The target was elongation factor 1-beta from Methanococcus maripaludis.

Target sequence: MATVIAKVKVMPTSPEVDKESLKATLKELVENNDAKCRGVSDEPLAFGLYTVFVMVEMEEKEGGMDPIEEAMNALENVESAEVVELSLV

Starting minibinder: SNNDLSDADVRALKSQYRAVVDWAGTAVRRLRRRYGDRVSEADLRRAEDILARIQAQFRIVEAAPEPTRAQVVALRDLVLELIALIKRLKQ

Backbone model:
């Protein structure tokens, strides 16, 4: 059974979303969905917007990252969440 | 003094602007999809009109070999206008 490592690109709904609060929410979400959060980072974008990257580790299973990606997209302060890198370890 | 941006620096800035423009498109589509029954058609059309202006201004910025401050400020102001409108409409 292989371990999946995924990098999720998350965009907030506005520059006013508190970056540290969003990062904490995303970490908790991952860990409540049968996965391990390997790290959460952020990068500035233009005009006060920022991007958050979440590194997710999970066992390979049916549905893969879909439940986590769906849950992230449902968060009030998330405009989009998209897996941008996926690898087997 | 070294006040000139390299070609790579200009490309990196344009890539950041493109990401914001993509974000704006997603935000307006989500506004219509998730708030369309609570927001008037006139307000939805206003958000879409601002998005079209963002996209047009980005084309100007993208086409410029080195975008001017005024061109970038115009793009920023439109993005901030959209953010403010969407926030108000979601209340």

All structures and effects described here were computed by a structure prediction model rather than measured, and real binding may differ.

## Candidate 1: D4N/A19E

With D4N/A19E, predicted binding was improved over the starting design. Binder position 4, in a loop, had no lasting contact with the target as either Asp or Asn. In helix 1, Ala19 had rested against the target's Leu45. Glu19 kept that contact and added a salt bridge to target Lys9. Glutamate can lay its methylenes against a hydrophobic neighbour while its tip reaches a positive charge, which plausibly explained the gain, although it was not tested alone. This candidate became the parent sequence, on which further mutations were made.

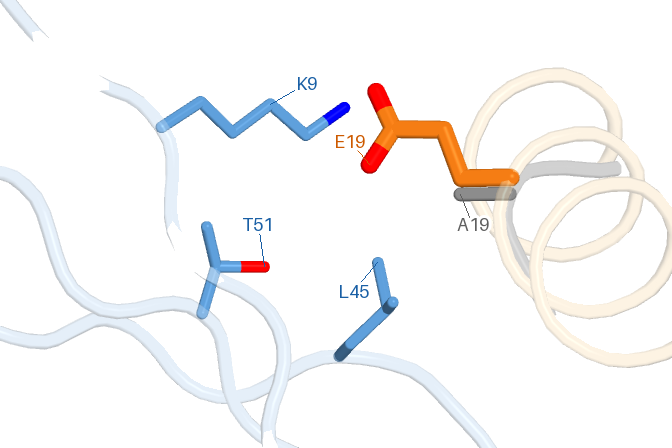
A19E beside target Lys9, Leu45 and Thr51, with the old side chain gray, the new one orange and target residues blue. Here and below, any dashes link polar atoms that lie close in one sampled model; some don't hold up in repeat predictions, and the text doesn't count them.

## Candidate 2: L75T/R76Q

L75T/R76Q made the modelled interaction much weaker. Leu75 and Arg76, in binder helix 3, both lay against Phe47 in a target loop. Thr75 and Gln76 still touched the ring, but binder Val72 lost contact with it. The shorter replacements probably enclosed it less well, and Gln lacks the positive charge that can interact favorably with an aromatic face. The parent sequence was kept.

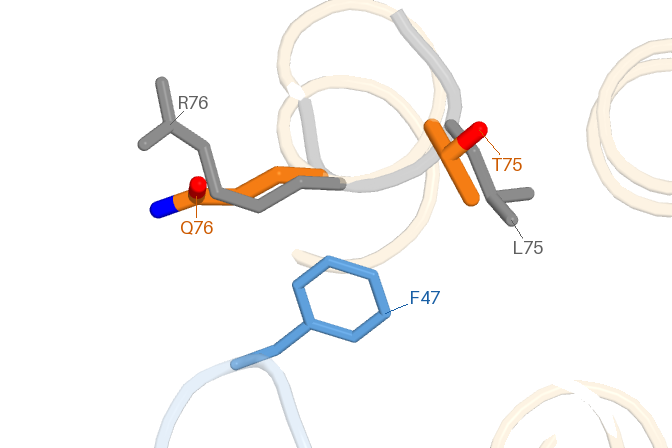
L75T and R76Q around target Phe47.

## Candidate 3: A27E/V79L

Predicted affinity fell with A27E/V79L, and neither mutation was retained. Ala27 in binder helix 1 had fitted against target Glu79. Glu27 touched target Thr13 and brought its negative charge near that of Glu79, a likely source of repulsion. In helix 3, Leu79 maintained valine's contact with target Phe47. Elsewhere, binder Val20 lost Phe47, while binder Trp23 picked up target Ser14.

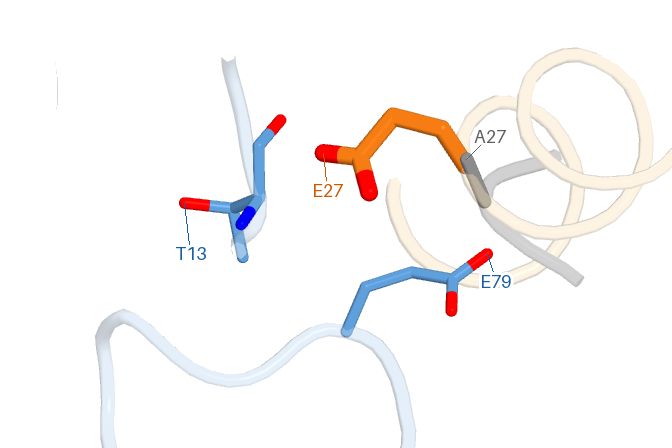
A27E with target Thr13 and Glu79.

## Candidate 4: W23V/K87M

W23V/K87M came out behind in the prediction and was dropped. Trp23 in binder helix 1 had spanned target Met11, Thr13, Leu49 and Glu79 and hydrogen-bonded to the backbone of Pro12. Valine, small and without a side-chain donor, reached only Met11. In helix 3, Met87 touched target Ser14 but gave up lysine's salt bridge to target Glu16. Binder Arg30 also lost its bond to the target's Val78 backbone. New contacts, from binder Ile83 to Leu49 and binder Lys90 to Glu79, apparently did not compensate.

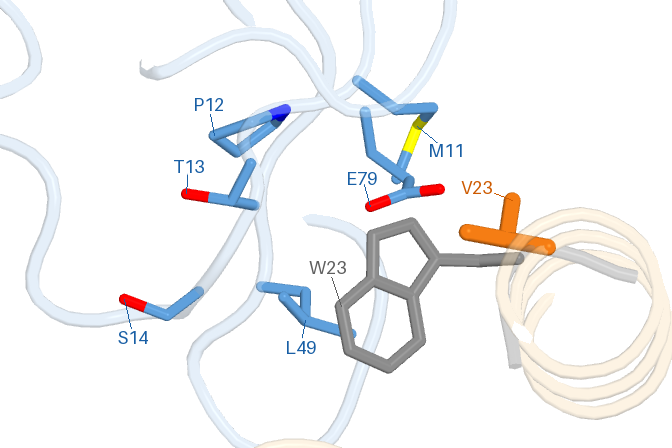
W23V among target Met11, Pro12, Thr13, Ser14, Leu49 and Glu79.

## Candidate 5: Q16L/V79H

For Q16L/V79H, predicted binding was essentially unchanged. Leu16 in binder helix 1 leaned on target Leu45 as Gln16 had, and binder His79 took over valine's contact with target Phe47. With the same partners engaged, both positions seemed to allow some variation, though opposing effects could have cancelled. The parent sequence stayed in place.

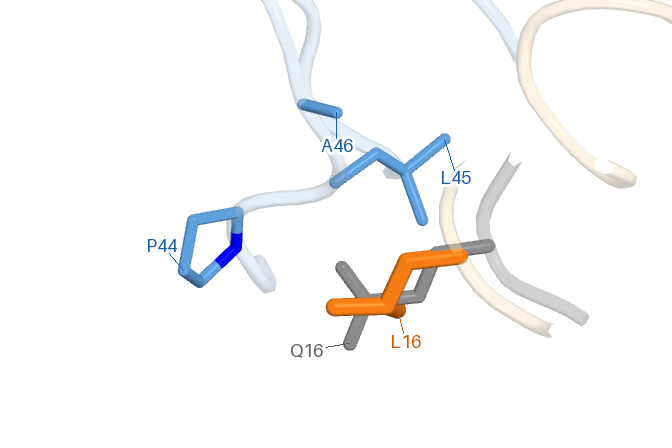
Q16L next to target Pro44, Leu45 and Ala46.

## Candidate 6: Q16L/R76N

The modelled interface deteriorated sharply with Q16L/R76N, which was discarded. This time binder Leu16 only grazed target Leu45 and Ala46. Asn76 still met target Phe47, but the surroundings rearranged: binder Leu80 and Ile83 joined the ring, and Ala27 made a backbone hydrogen bond to target Glu79, while binder Tyr17 lost target Ala46 and Val20 lost Ala46 and Leu49. Since Q16L had been tolerated in candidate 5, the loss of Arg76 was the likelier cause.

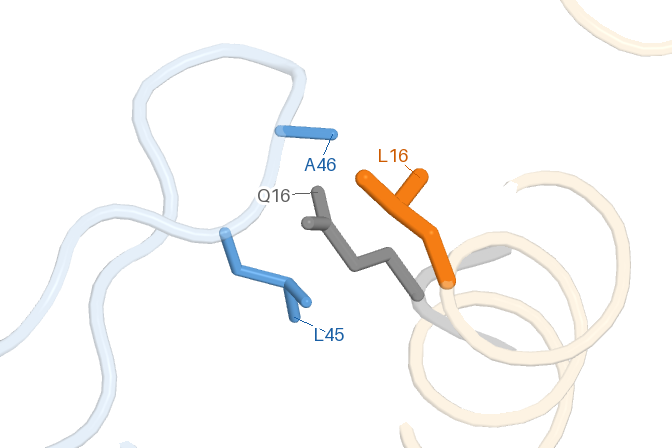
Q16L with target Leu45 and Ala46.

## Candidate 7: T26I/R34N

Predicted affinity rose with T26I/R34N, both in binder helix 1. Thr26 had only brushed target Glu79, whereas the larger, nonpolar Ile26 settled against Ser80 on the same target strand. Arg34 had hydrogen-bonded to the backbone of target Asn73, and Asn34 made no persistent contact. Better packing at position 26 may have outweighed that lost bond, but the two effects were not separated. Both mutations entered the parent sequence.

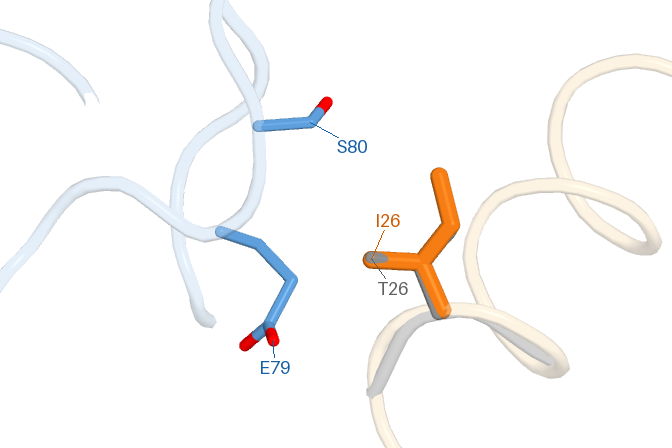
T26I beside target Glu79 and Ser80.

## Candidate 8: A27I/R76E

A27I/R76E greatly reduced predicted binding and was not carried forward. Binder Ile27 still touched target Glu79, and binder Glu76 still touched Phe47. However, binder Trp23 lost target Thr13, and binder Arg30 lost both its packing against Glu79 and a hydrogen bond to the target's Asn73 backbone. Extra bulk at position 27 may have crowded these neighbours, while a carboxylate is a poor partner for an electron-rich aromatic face.

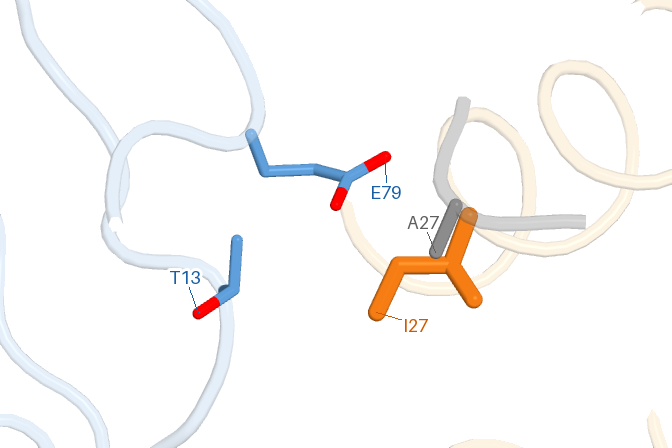
A27I near target Thr13 and Glu79.

## Candidate 9: E19Y/I26V

With E19Y/I26V, the modelled interaction became far weaker. Binder Tyr19 preserved the contact with target Leu45 but, being neutral, could not form the salt bridge to Lys9. Binder Val26, a carbon short of isoleucine, scarcely reached target Ser80. A turn further along the helix, Arg30 lost its packing and salt bridge with target Glu79 and its bond to Asn73. Each mutation undid an interaction gained earlier, so both could have contributed, and neither was kept.

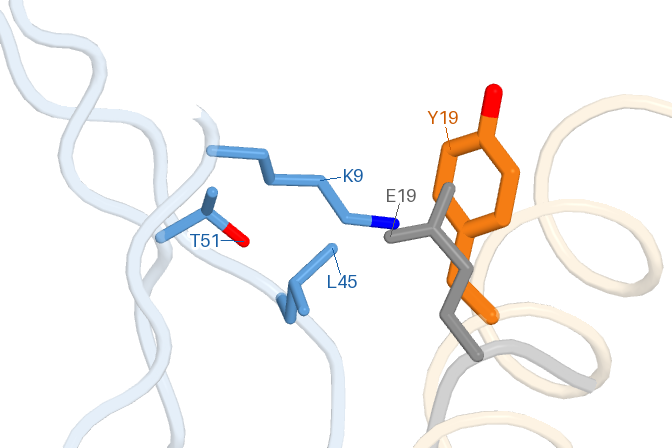
E19Y with target Lys9, Leu45 and Thr51.

## Candidate 10: R30F/K87L

R30F/K87L fell far behind in the prediction and was set aside. The model could not place this binder reliably, so its contacts could not be read. In the parent sequence, Arg30 had donated hydrogen bonds to the target backbone at Asn73, Val78 and Glu79 and paired with the charge of Glu79, while Lys87 had paired with target Glu16. Phe and Leu side chains can do none of this, which suggested that hydrophobic bulk was no substitute for these polar anchors.

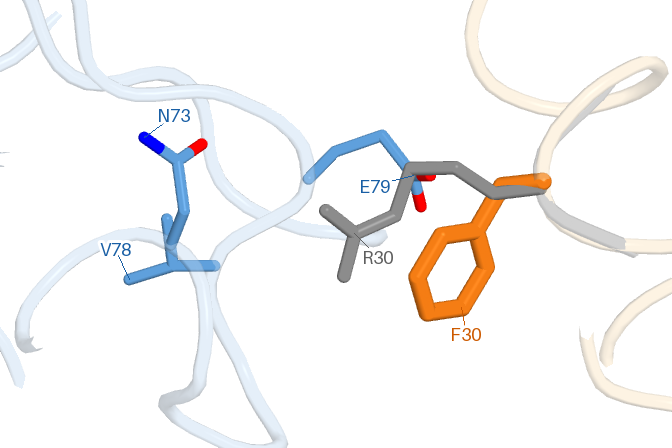
R30F with target Asn73, Val78 and Glu79, the variant overlaid on the earlier design's pose.

## Candidate 11: V72W/R76V

Predicted affinity dropped steeply for V72W/R76V, leaving the parent sequence as it was. Binder Val72 had touched target Phe47, but Trp72, despite its size, found no stable partner. Val76 stayed against the ring. Binder Leu75 lost Phe47 while Leu80 and Ile83 gained it, as though the ring had shifted along helix 3, and binder Val20 lost target Ala46. The fit around Phe47 seemed to depend on shape as well as hydrophobicity.

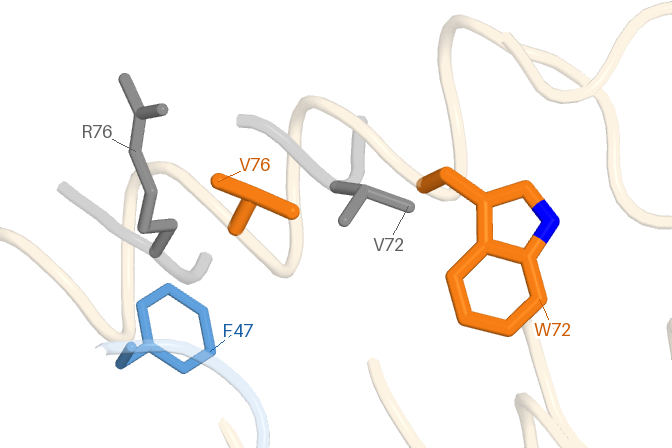
V72W and R76V around target Phe47.

## Candidate 12: I26Q/K87R

I26Q/K87R reduced predicted binding and was not adopted. Binder Arg87 preserved the salt bridge to target Glu16. Gln26, flexible and polar, only skimmed target Glu79 and Ser80 where isoleucine had sat firmly against Ser80, and binder Arg30 lost its bond to the target's Asn73 backbone. With the charge at position 87 conserved, looser packing at position 26 was the more plausible explanation.

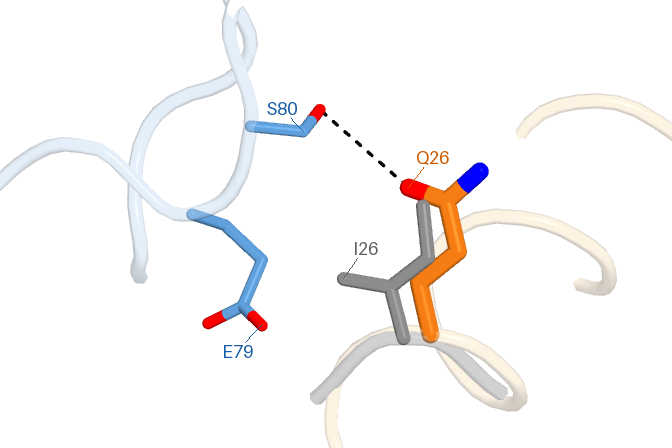
I26Q beside target Glu79 and Ser80.

## Candidate 13: R30E/R76D

Under R30E/R76D the modelled interface deteriorated badly, so the parent sequence stood. Binder Glu30 still touched target Glu79, but it could neither donate arginine's hydrogen bonds to the backbone nor form its salt bridge. Asp76 remained by target Phe47. Much as with Asn76, binder Leu80 and Ile83 met the ring, Tyr17 lost target Ala46, and Val20 lost Ala46 and Leu49. Both charge reversals probably carried a cost.

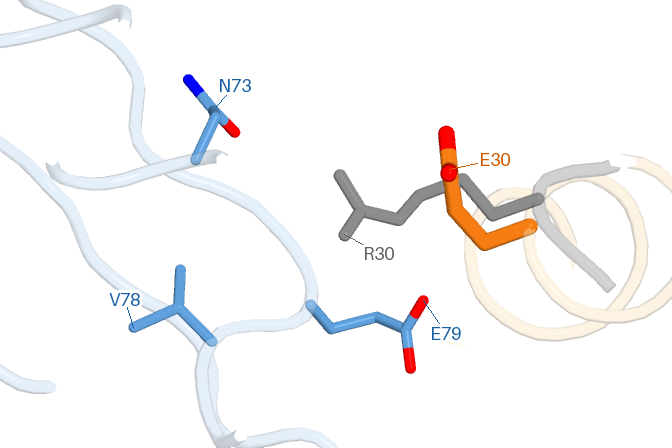
R30E with target Asn73, Val78 and Glu79.

## Candidate 14: E19K/R76W

E19K/R76W gave a large fall in predicted affinity and was discarded. No dependable binding arrangement emerged, so only the chemistry offered clues. Lysine at binder position 19 would replace an attraction to target Lys9 with a repulsion, and a rigid tryptophan at position 76 might not fit beside target Phe47 as the flexible arginine had.

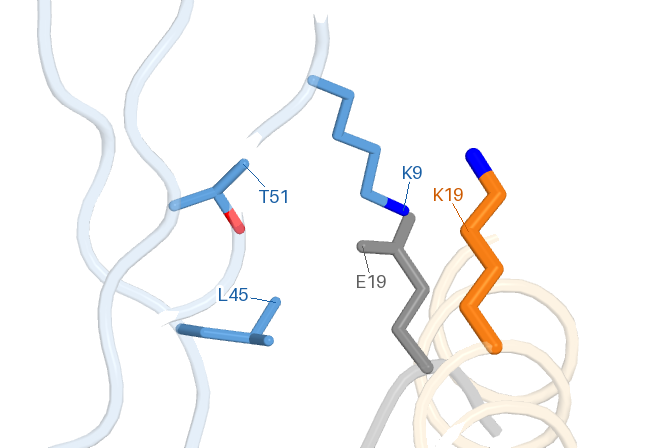
E19K with target Lys9, Leu45 and Thr51.

## Candidate 15: R30Q/V72L

Predicted binding was strongly reduced by R30Q/V72L, and neither mutation was kept. Binder Gln30 lay against target Glu79 without arginine's backbone hydrogen bonds or salt bridge, so polarity alone appeared insufficient without length and positive charge. Binder Leu72, like Trp72 before it, failed to hold target Phe47. Binder Leu75 lost the ring as well, and Trp23 lost target Thr13.

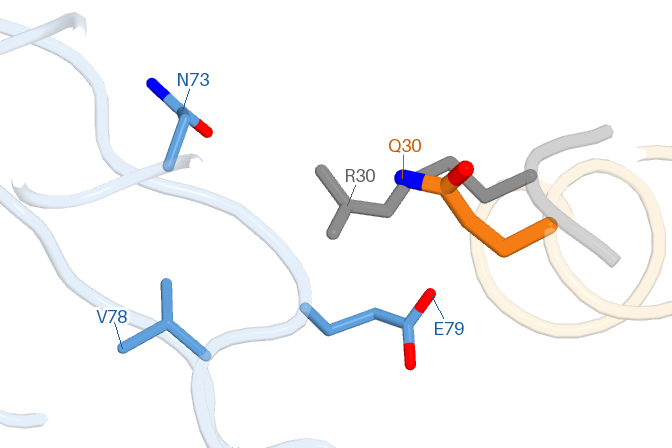
R30Q with target Asn73, Val78 and Glu79.

## Candidate 16: Q16S/I86K

The modelled interaction grew stronger with Q16S/I86K. Binder Ser16 exchanged glutamine's contact with target Leu45 for a hydrogen bond to the Ala46 backbone, which suits a short hydroxyl side chain. In helix 3, Ile86 had made no lasting contact, but the longer Lys86 bonded to the backbone of target Thr13 and formed a salt bridge with target Glu79. Together these links apparently outweighed the loss of contacts between binder Val20 and Leu45 and between Trp23 and Thr13. This candidate became the parent sequence.

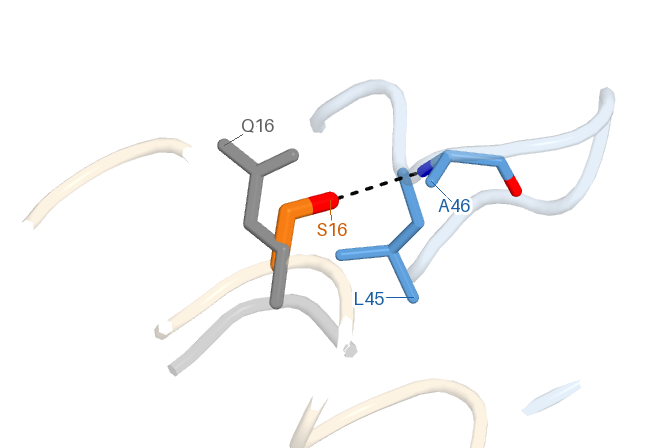
Q16S beside target Leu45 and Ala46.

## Candidate 17: S16H/Y17K

S16H/Y17K came out well behind in the prediction and was dropped. Binder His16 hydrogen-bonded to target Glu43 and touched Leu45, but gave up the bond to Ala46. Tyr17 had covered target Ala46 and Phe47, whereas Lys17 held neither, and binder Val20 lost Ala46, Phe47 and Leu49. Binder Leu13 and Leu80 met Phe47, and Ile26 met target Glu79, but removing the aromatic side chain had probably unsettled the hydrophobic core of the interface.

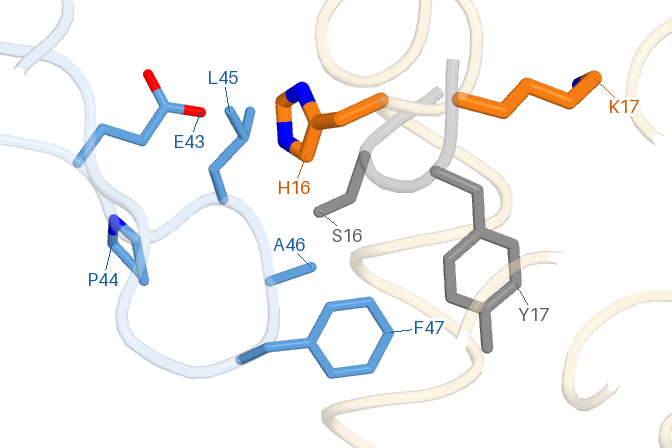
S16H and Y17K along target Glu43, Pro44, Leu45, Ala46 and Phe47.

## Candidate 18: R76F/K86Y

With R76F/K86Y, predicted affinity fell substantially, and the parent sequence was retained. Binder Phe76 touched target Phe47, but Val72 and Leu75 no longer did, so the aromatic replacement may have disturbed its neighbours. Binder Tyr86 hydrogen-bonded to target Glu79, yet lacked lysine's salt bridge and its bond to the Thr13 backbone. Either change could have accounted for the decline.

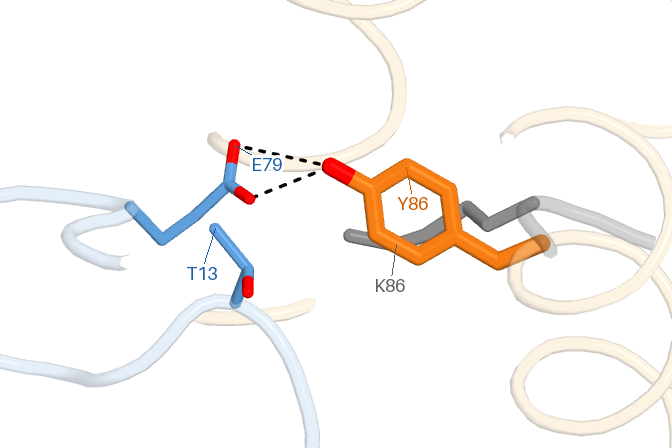
K86Y with target Thr13 and Glu79.

## What the target wants from a binder

The best design was candidate 16, carrying D4N/Q16S/A19E/T26I/R34N/I86K. Its predicted binding was far better than that of the starting design, and its interface was modelled with confidence.

Final sequence: SNNNLSDADVRALKSSYREVVDWAGIAVRRLRRNYGDRVSEADLRRAEDILARIQAQFRIVEAAPEPTRAQVVALRDLVLELIALKKRLKQ

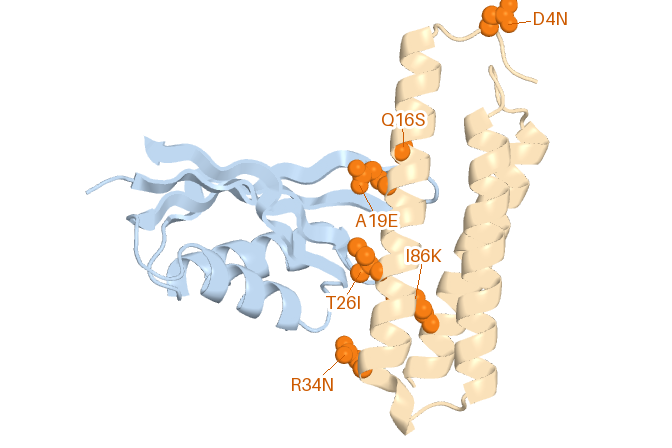
The final complex, with the target pale blue, the binder pale orange and side chains that differ from the start as orange spheres.

The predictions favored a close-fitting enclosure for target Phe47, built from binder Tyr17 and Val20 in helix 1 and Val72, Leu75, Arg76 and Val79 in helix 3. Every candidate that replaced Arg76 fared much worse, whether the substitute was polar, acidic, aliphatic or aromatic, although each carried a second mutation. Larger residues at position 72 lost the ring, while position 79 appeared more forgiving.

Further along helix 1, the model preferred a large ring with a hydrogen-bond donor at position 23, where Trp covered target Met11 and Leu49 and bonded to Pro12. It also favored Ile26 against target Ser80 and a small Ala27 against target Glu79. In helix 3, Ile83 rested on target Pro15.

Around this core, the predictions favored complementary charges: binder Glu19 for target Lys9, Arg30 and Lys86 for target Glu79, and a positive residue at 87 for target Glu16. Ser16, Arg30 and Lys86 also hydrogen-bonded to the target's backbone. The changes to avoid, judging from these paired mutations, were acids near target Glu79, removal or reversal of those charges, loss of the aromatic rings at binder positions 17 and 23, and replacement of Arg76.